Design review: an antibody Fv against a Legionella BON domain-containing protein

The starting design is an antibody Fv whose heavy chain (HC) and light chain (LC) sit against a helical stretch and nearby loops of a Legionella BON domain-containing protein. All structures and binding changes here are computed, and none is confirmed by measurement.

Target: MKKLCIPLLSLSLLAGCQSMSGFNSYGQSFAVNGDEQISNAVRTSFSENEILADAPIQVSSDHGVVTLSGYVKKIRQADVAEQIASRVNGVKTVENRIIIRK

Starting design: VH: QVQLVESGPGLVQPSQSLSITCTVSGFPFSSYLFHWVRQSPGKGLEWLGVILNSGSTEYNAAFISRLSITKDNSKSQVFFKMNSLQPNDTAVYYCDREDQYVSVIDYWGQGTLVTVSA VL: DVLMTQSPLSLPVSLGDQASISCRSSQTLVDSNGNNLLEWYLQKPGQSPKLLIYKASREDYGVPDRFSGSGSGTDFTLKISRVEAEDLGVYYCFQSRYLPLTFGGGTKLEIK

Predicted structure:
């Protein structure tokens, strides 16, 4: 069973899905762990955001349920991370378990 | 580096039009909303309007008859035009960014002083 | 229009004091999701306003821990646990629930 990659309209989020346009499989093959692709897309989106790029946020995905954990200094980092993750193609829900550590 | 820089005329004669250009850098321009706010000693901070990422606008009803906000995504610029200026329109005019993720005005330009002579 | 009323208008303090600034709105600022659409800004002398607090109680990135926001509905408070010289300026509350968006009249924090 293979999960379709439906890109978001955001240009920055399409880069991951566009790598599948060639002859090469999405690298995830039939082991398309849609969760691995989802987790990688979330991490890439975090690396492109100014206040998240260096934040130690852990990302996991289980059947489209994304869990965010780790530590940040300000609640805005956790709020932005949740919003970015929720907009990634294939994400069904986001469980925000990030700890604010001053 | 988030930057919003307002460029305006400084001095305006009564009944003339005001045009201000906000030049933006350091973030993906087309993904954000832009507000205009002015600050004067008599009225403090006044919200004037917003242009959405779609190009649609919302204006403060007190200004809607003489205000136009537009943008050019290819130049990363927002344009403010207000007609029929009077001395009580003297203020510092700000171009402000609204963050797309938390929907909050999170960055203000340095502002440009516009003086309407008596 | 939603009227935003701040008190006091001027707040003289000594360094190290706690400061408390009040903001009251003429309409509830709670949206359908339970968020209070109320922001706090600081305008230091000669500078443009900078965001401190959003949604009544959430600190912006880079804001010192000594700042906190509280309140709900129509009554909101900004607190500074230990005032430092860099905290001088005018504090504004701002509502973003109803058009036109409106600001409070400001509270000037000054060192005595």
């Amino acid at each position: 069973m293979k999960k379709l990659c439906i890109p978001l309209l955001s240009l920055s989020l399409l880069a991951g899905c566009q790598s599948m346009s060639g002859f090469n499989s999405y690298g995830q093959s039939f082991a398309v762990n849609g969760d691995e692709q989802i987790s990688n897309a979330v991490r890439t989106s975090f690396s492109e955001n100014e206040i998240l790029a260096d934040a130690p946020i852990q990302v996991s995905s289980d059947h489209g349920v994304v869990t965010l954990s780790g530590y940040v200094k300000k609640i805005r980092q956790a709020d932005v991370a949740e919003q970015i993750a929720s907009r990634v193609n294939g994400v069904k829900t986001v469980e925000n378990r990030i700890i604010i550590r001053k | 580096q988030v930057q919003l820089v307002e460029s305006g005329p400084g001095l305006v004669q009564p009944s003339q039009s005001l045009s201000i250009t906000c030049t933006v850098s350091g973030f993906p321009f087309s993904s954000y909303l832009f507000h205009w706010v002015r600050q004067s000693p008599g009225k403090g901070l006044e919200w004037l309007g917003v242009i959405l990422n779609s190009g649609s606008t919302e204006y403060n009803a007190a200004f809607i008859s003489r205000l136009s906000i537009t943008k050019d995504n290819s130049k990363s610029q927002v344009f403010f035009k207000m007609n029929s200026l009077q001395p009580n329109d003297t203020a510092v005019y700000y171009c402000d960014r609204e963050d797309q993720y938390v929907s909050v005005i999170d960055y203000w330009g340095q502002g440009t002083l516009v003086t309407v002579s008596a | 229009d939603v009227l935003m009323t701040q008190s006091p208008l001027s707040l003289p303090v000594s360094l190290g004091d706690q400061a408390s600034i009040s903001c009251r709105s003429s309409q509830t600022l709670v949206d359908s999701n339970g968020n209070n659409l109320l922001e706090w800004y600081l305008q230091k002398p000669g500078q443009s306003p900078k965001l401190l607090i959003y949604k009544a109680s959430r600190e912006d990135y880079g804001v010192p821990d000594r700042f906190s926001g509280s309140g709900s509905g129509t009554d909101f408070t900004l607190k500074i646990s230990r005032v430092e010289a860099e905290d001088l300026g005018v504090y504004y509350c701002f509502q973003s629930r109803y058009l036109p968006l409106t600001f409070g009249g400001g509270t000037k924090l000054e060192i005595k």

Numbering runs sequentially along each chain, and residues without an HC or LC label are the target's. In CDR-H3, HC D99 and HC D106 form salt bridges with R76, with the like-charged HC R97 nearby. HC Y101 lies against V80, Q83, I84 and R87, and HC Q100 makes a backbone hydrogen bond to R87. In and around CDR-L2, LC D60 pairs with R76, LC R58 with D79 and LC D65 with K74. Each variant is built on the baseline, the best design so far.

Variant 1. LC E59D + LC Y61M + LC Y98H. In CDR-L2, LC E59 grazes K74, I75 and R76, and LC Y61 rests on I51, K74 and Q77. LC Y98 has no steady contact. Predicted affinity improves greatly, and this becomes the baseline. In a shifted pose, LC D59 forms a salt bridge with K74, LC M61 adds R76 to the tyrosine's contacts, and LC H98 stays clear. The shorter acid and flexible methionine plausibly fit better, though neither is tested alone.

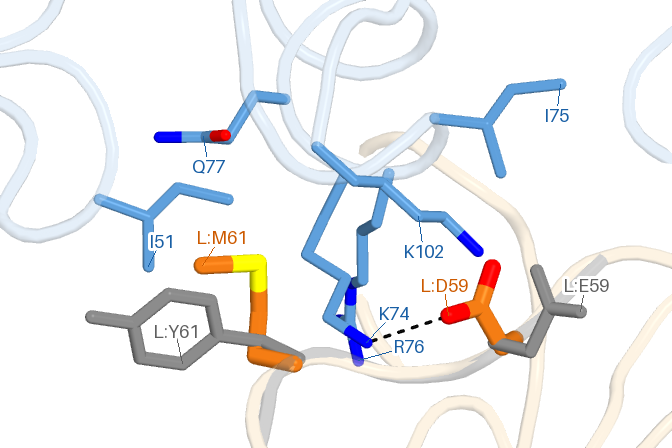
LC Y61M and LC E59D near I51 and K74 to Q77, with the old binder overlaid on the new pose, old side chains gray, new ones orange and target residues blue. The close-ups each come from a single predicted structure, whose polar contacts are dashed; the description keeps to bonds found in a majority of the models.

Variant 2. HC S103V + HC D106E + LC S96W. HC S103 brushes P7 and L11, HC D106 pairs with R76, and LC S96 brushes L8 and L9. The modelled hold is looser. HC V103 meets R76 and LC W96 meets L8. HC E106 keeps the salt bridge but approaches the like-charged E50, and LC D65 loses its K74 pairing as the pose moves. These costs may outweigh the gains, which include a bridge from HC R97 to E50.

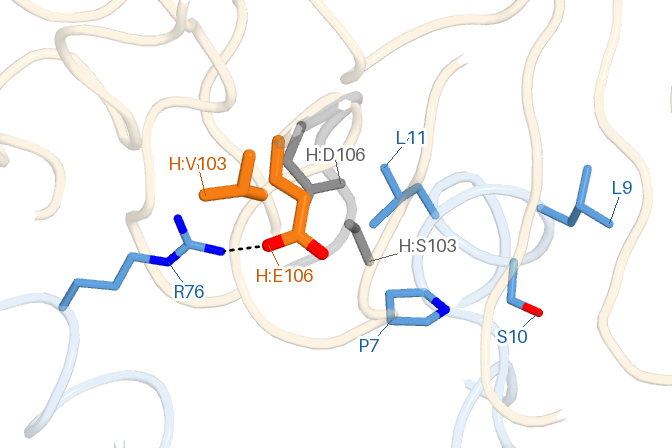
HC D106E and HC S103V with R76, P7 and L11.

Variant 3. HC E98N replaces a CDR-H3 acid that only skims P7 and L8. It makes for an essentially unchanged binder in the prediction and is not kept. HC N98 has no steady contact. The pose shifts and the bridge from LC D65 to K74 disappears, suggesting that this pairing is dispensable.

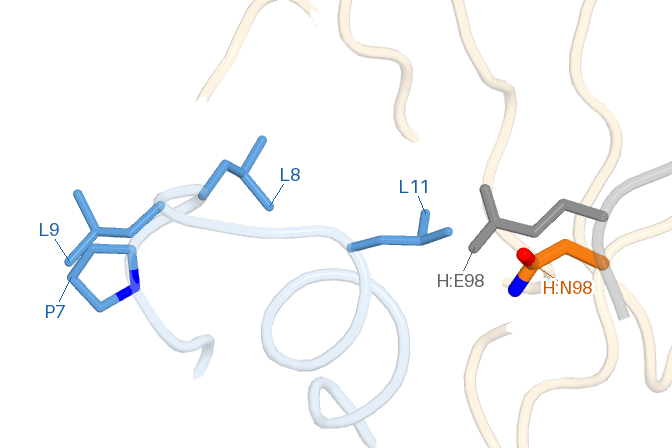
HC E98N near P7 and L8.

Variant 4. HC Y101G + HC V104M + LC L37P. HC Y101 covers the helix from V80 to R87, HC V104 has no steady contact, and LC L37 grazes L9. Predicted affinity weakens sharply, and no reliable pose emerges. Removing the aromatic ring is a likely cause, although proline could also distort CDR-L1.

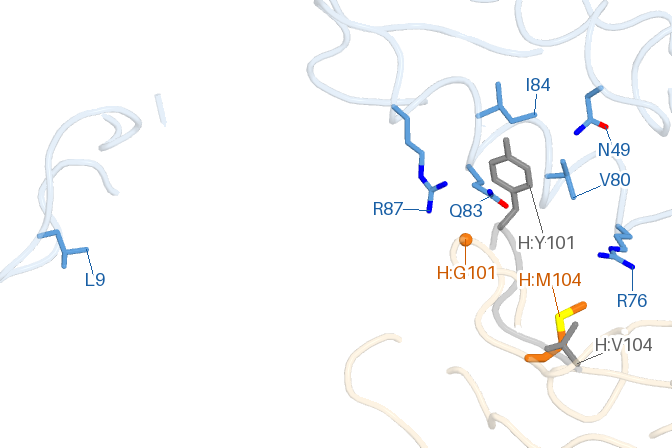
HC Y101G and HC V104M with V80, Q83, I84 and R87.

Variant 5. HC Y101R + HC D106Y + LC D31N. The HC residues contact the V80 patch and R76 respectively, while LC D31 has no steady partner. The computed hold is far looser, with no dependable placement. Arginine probably suits a partly hydrophobic patch beside R87 poorly, and tyrosine cannot replace the charge pairing with R76.

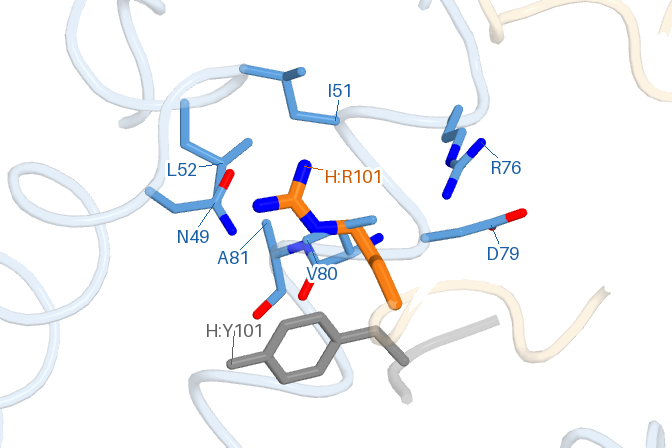
HC Y101R overlaid on the baseline pose near R76, D79 and V80.

Variant 6. HC D106I changes only the aspartate that lies against R76 and pairs with it. The result is a worse predicted binder. The pose shifts and isoleucine hardly reaches R76. The lost salt bridge is the likely cost, even though HC R97 no longer sits close to that arginine.

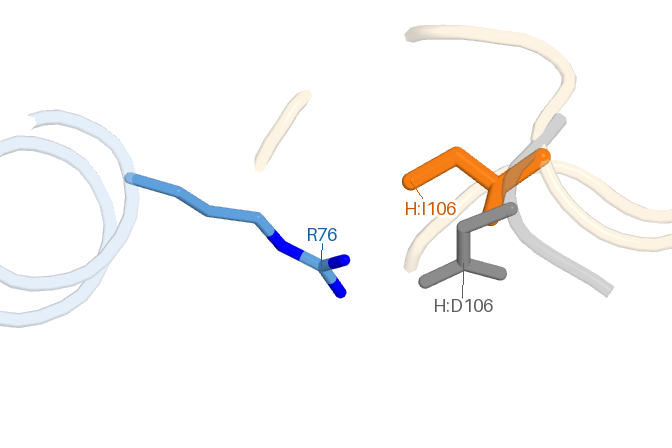
HC D106I beside R76.

Variant 7. HC S103M + LC D59V + LC L99F. HC S103 lightly touches P7 and L11, LC D59 pairs with K74, and LC L99 has no steady contact. Expected affinity weakens. LC V59 merely brushes K74 and I75, and the other new residues find no lasting partner. HC V102 now meets R76, which probably does not make up for the missing salt bridge.

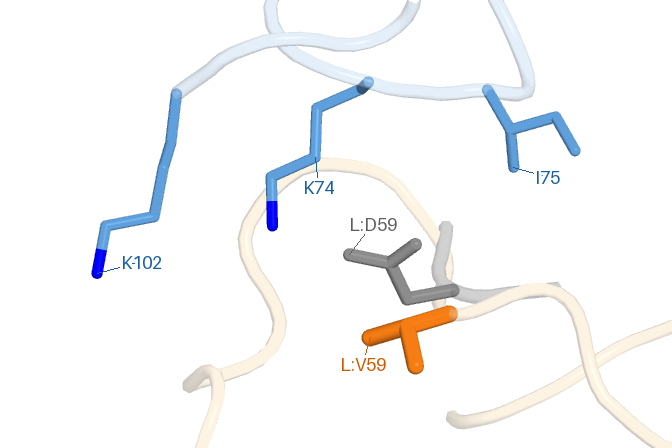
LC D59V near K74 and I75.

Variant 8. LC S96Y enlarges a CDR-L3 residue that skims L8 and L9. The modelled hold becomes much looser. Tyrosine makes no steady contact, and in the shifted pose HC Q100 loses its bond to R87 and HC Y101 leaves V80. The harm appears indirect, through CDR-H3. Bulk alone does not explain its size, since variant 2 carries tryptophan here and suffers less.

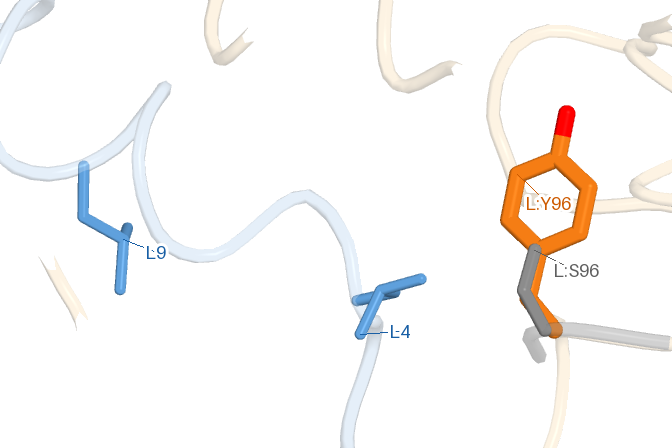
LC S96Y with L4 and L9.

Variant 9. HC E58I + LC R58H + LC M61Y. HC E58 has no steady contact, LC R58 rests on I75 and pairs with D79, and LC M61 touches I51, K74, R76 and Q77. Predicted binding is about the same, so the baseline stands. HC I58 grazes L8. LC H58 keeps I75 and hydrogen bonds to D79, while LC D59 gains packing on K74 and hydrogen bonds to the I75 and R76 backbone. LC Y61 lacks methionine's R76 contact, so gains and losses may cancel.

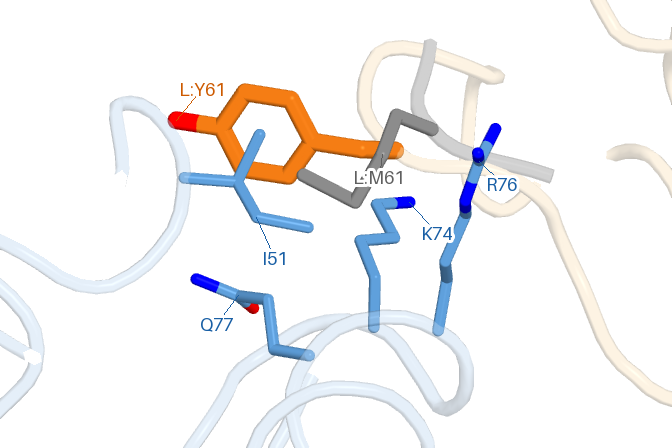
LC M61Y with I51, K74, R76 and Q77.

Variant 10. HC T57I + LC K55R + LC D60K. Of the old residues, only LC D60 has a steady contact, its salt bridge with R76. Predicted affinity drops steeply, and the complex has no trustworthy pose. Reversing a charge beside R76 is the likeliest reason.

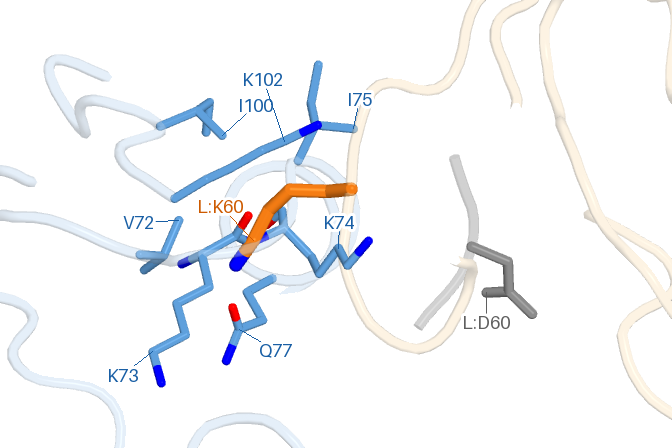
LC D60K overlaid on the baseline pose near K73, K74, I75 and Q77.

Variant 11. HC L33Y + HC R97E + LC D59W. HC L33 rests on P7, HC R97 sits near R76, and LC D59 pairs with K74. The computed hold is far looser, and placement is uncertain. Tryptophan removes a salt bridge and may crowd CDR-L2, masking any benefit of an acid near R76, but the changes cannot be separated.

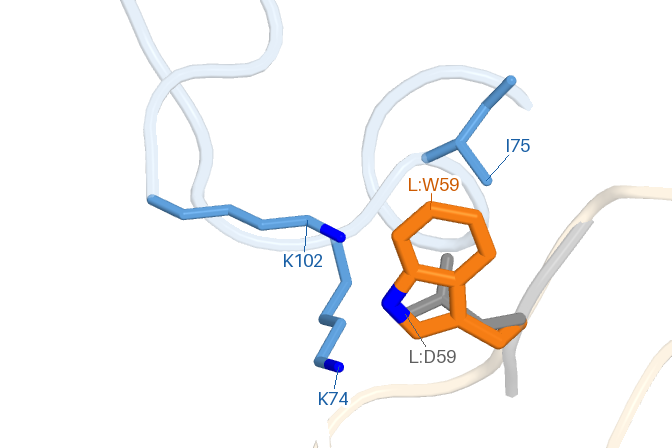
LC D59W overlaid on the baseline pose near K74 and I75.

Variant 12. LC D60A trims away a carboxylate that pairs with R76. It makes for a far worse predicted binder, with no credible pose. Alanine adds neither bulk nor repulsion, so the aspartate itself seems necessary, consistent with variant 10.

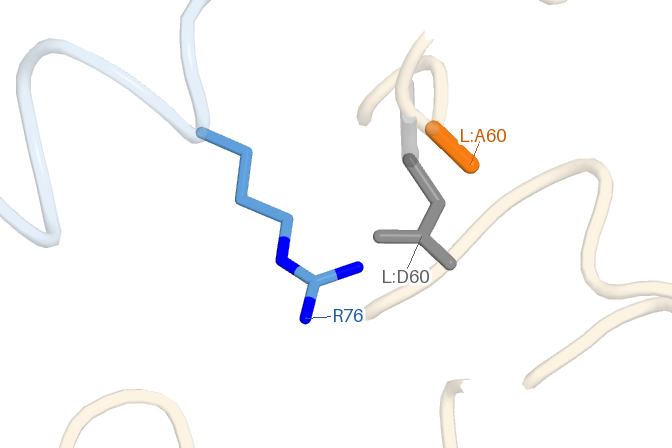
LC D60A beside R76.

Variant 13. HC L33S + HC S103A + LC Y54R. HC L33 contacts P7, and HC S103 brushes P7 and L11. The framework residue LC Y54 lies against R76 and hydrogen bonds to D79. Expected affinity weakens greatly, and no pose is convincing. Swapping a ring for a positive charge next to R76 is a plausible cause, though lost HC L33 packing may contribute.

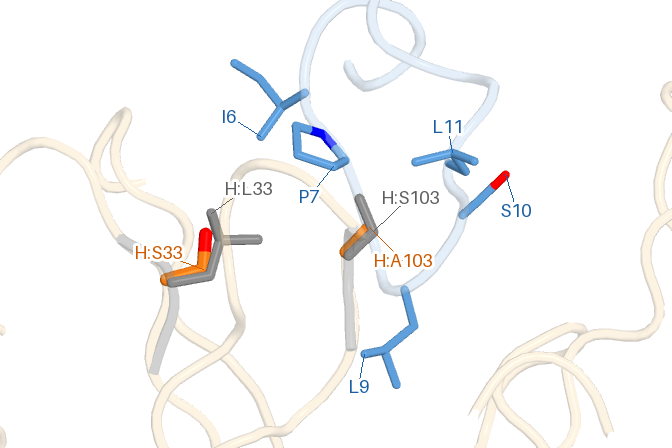
HC S103A and HC L33S overlaid on the baseline pose near P7, L9 and L11.

Variant 14. HC E58K + LC Y54F + LC R58H. HC E58 has no steady partner, LC Y54 touches R76 and bonds to D79, and LC R58 touches I75 and pairs with D79. The predicted hold is tighter, and this becomes the baseline. LC F54 lies against both R76 and D79, LC H58 hydrogen bonds to D79, and HC K58 stays clear. LC D59 gains the same contacts as in variant 9, suggesting that the shared histidine lets CDR-L2 settle closer. No single change can be credited with the improvement.

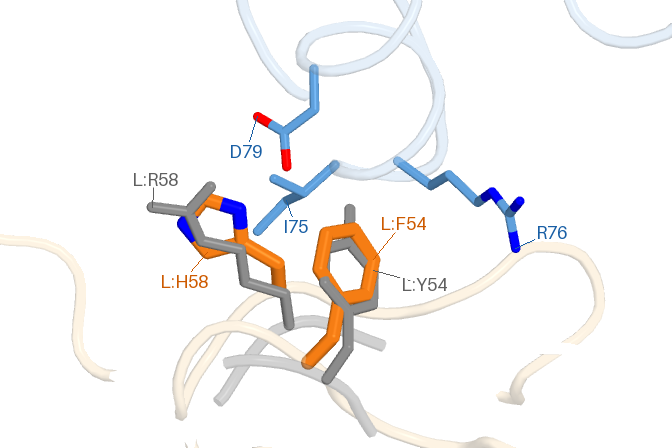
LC Y54F and LC R58H with I75, R76 and D79.

Variant 15. HC S54D changes a CDR-H2 serine with no steady target contact. It makes for a better predicted binder and is carried forward. The aspartate has no steady contact either, so the contacts do not explain the gain.

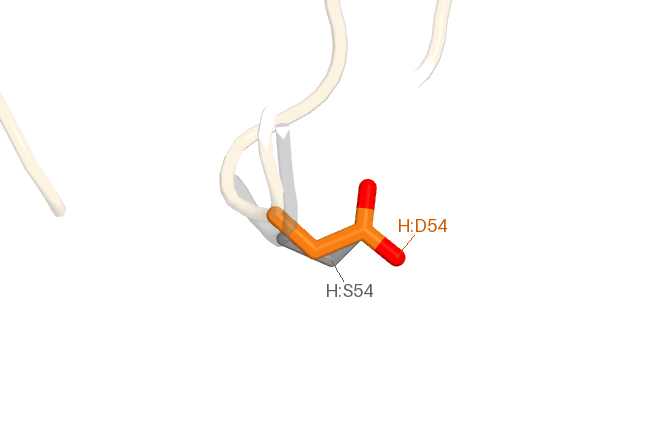
HC S54D, with no target residue close enough to draw.

Variant 16. HC R97Q + LC H58F + LC M61Q. HC R97 is near R76, LC H58 touches I75 and bonds to D79, and LC M61 spans I51, K74, R76 and Q77. Predicted affinity falls sharply, leaving no reliable pose. Phenylalanine cannot hydrogen bond to D79, and glutamine may suit I51 poorly. HC R97 could also support its own loop.

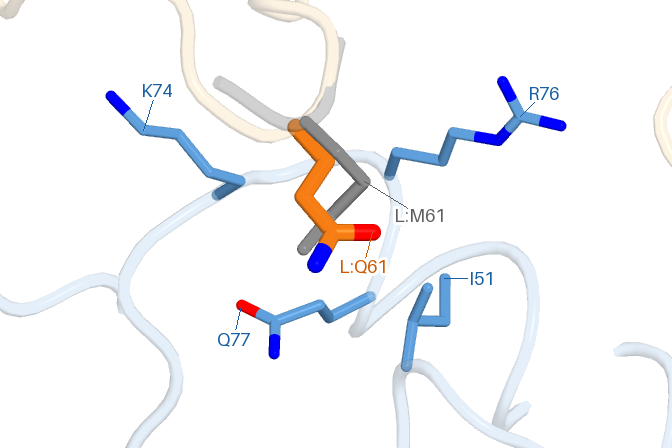
LC M61Q overlaid on the baseline pose near I51, K74, R76 and Q77.

The best design overall is variant 15, which carries HC S54D + HC E58K + LC Y54F + LC R58H + LC E59D + LC Y61M + LC Y98H. It is predicted to bind far better than the start, with a confidently modelled interface.

Final design: VH: QVQLVESGPGLVQPSQSLSITCTVSGFPFSSYLFHWVRQSPGKGLEWLGVILNDGSTKYNAAFISRLSITKDNSKSQVFFKMNSLQPNDTAVYYCDREDQYVSVIDYWGQGTLVTVSA VL: DVLMTQSPLSLPVSLGDQASISCRSSQTLVDSNGNNLLEWYLQKPGQSPKLLIFKASHDDMGVPDRFSGSGSGTDFTLKISRVEAEDLGVYYCFQSRHLPLTFGGGTKLEIK

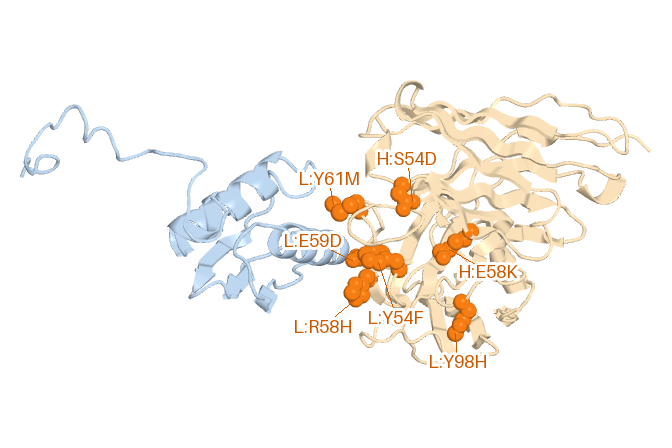
The final complex, with the target pale blue, the binder pale orange and side chains that differ from the start as orange spheres.

The predictions favor a binder that surrounds R76 with acids. The clearest evidence is for aspartate at LC 60 and HC 106, while HC D99 also pairs with R76 but is untested. LC 59 suits a short acid facing K74. Around these charges, the favored design has an aromatic ring at LC 54, a hydrogen bond donor for D79 at LC 58, methionine at LC 61 against I51, and tyrosine at HC 101 over V80 and I84. Aspartate at HC 54 is favored for reasons that remain unclear.

The predictions argue against neutralizing or reversing those acids and against large aromatics at LC 96. On weaker evidence from combined changes, they also disfavor arginine at LC 54 or HC 101, and both variants that replace HC R97 fare badly despite its apparent charge conflict with R76.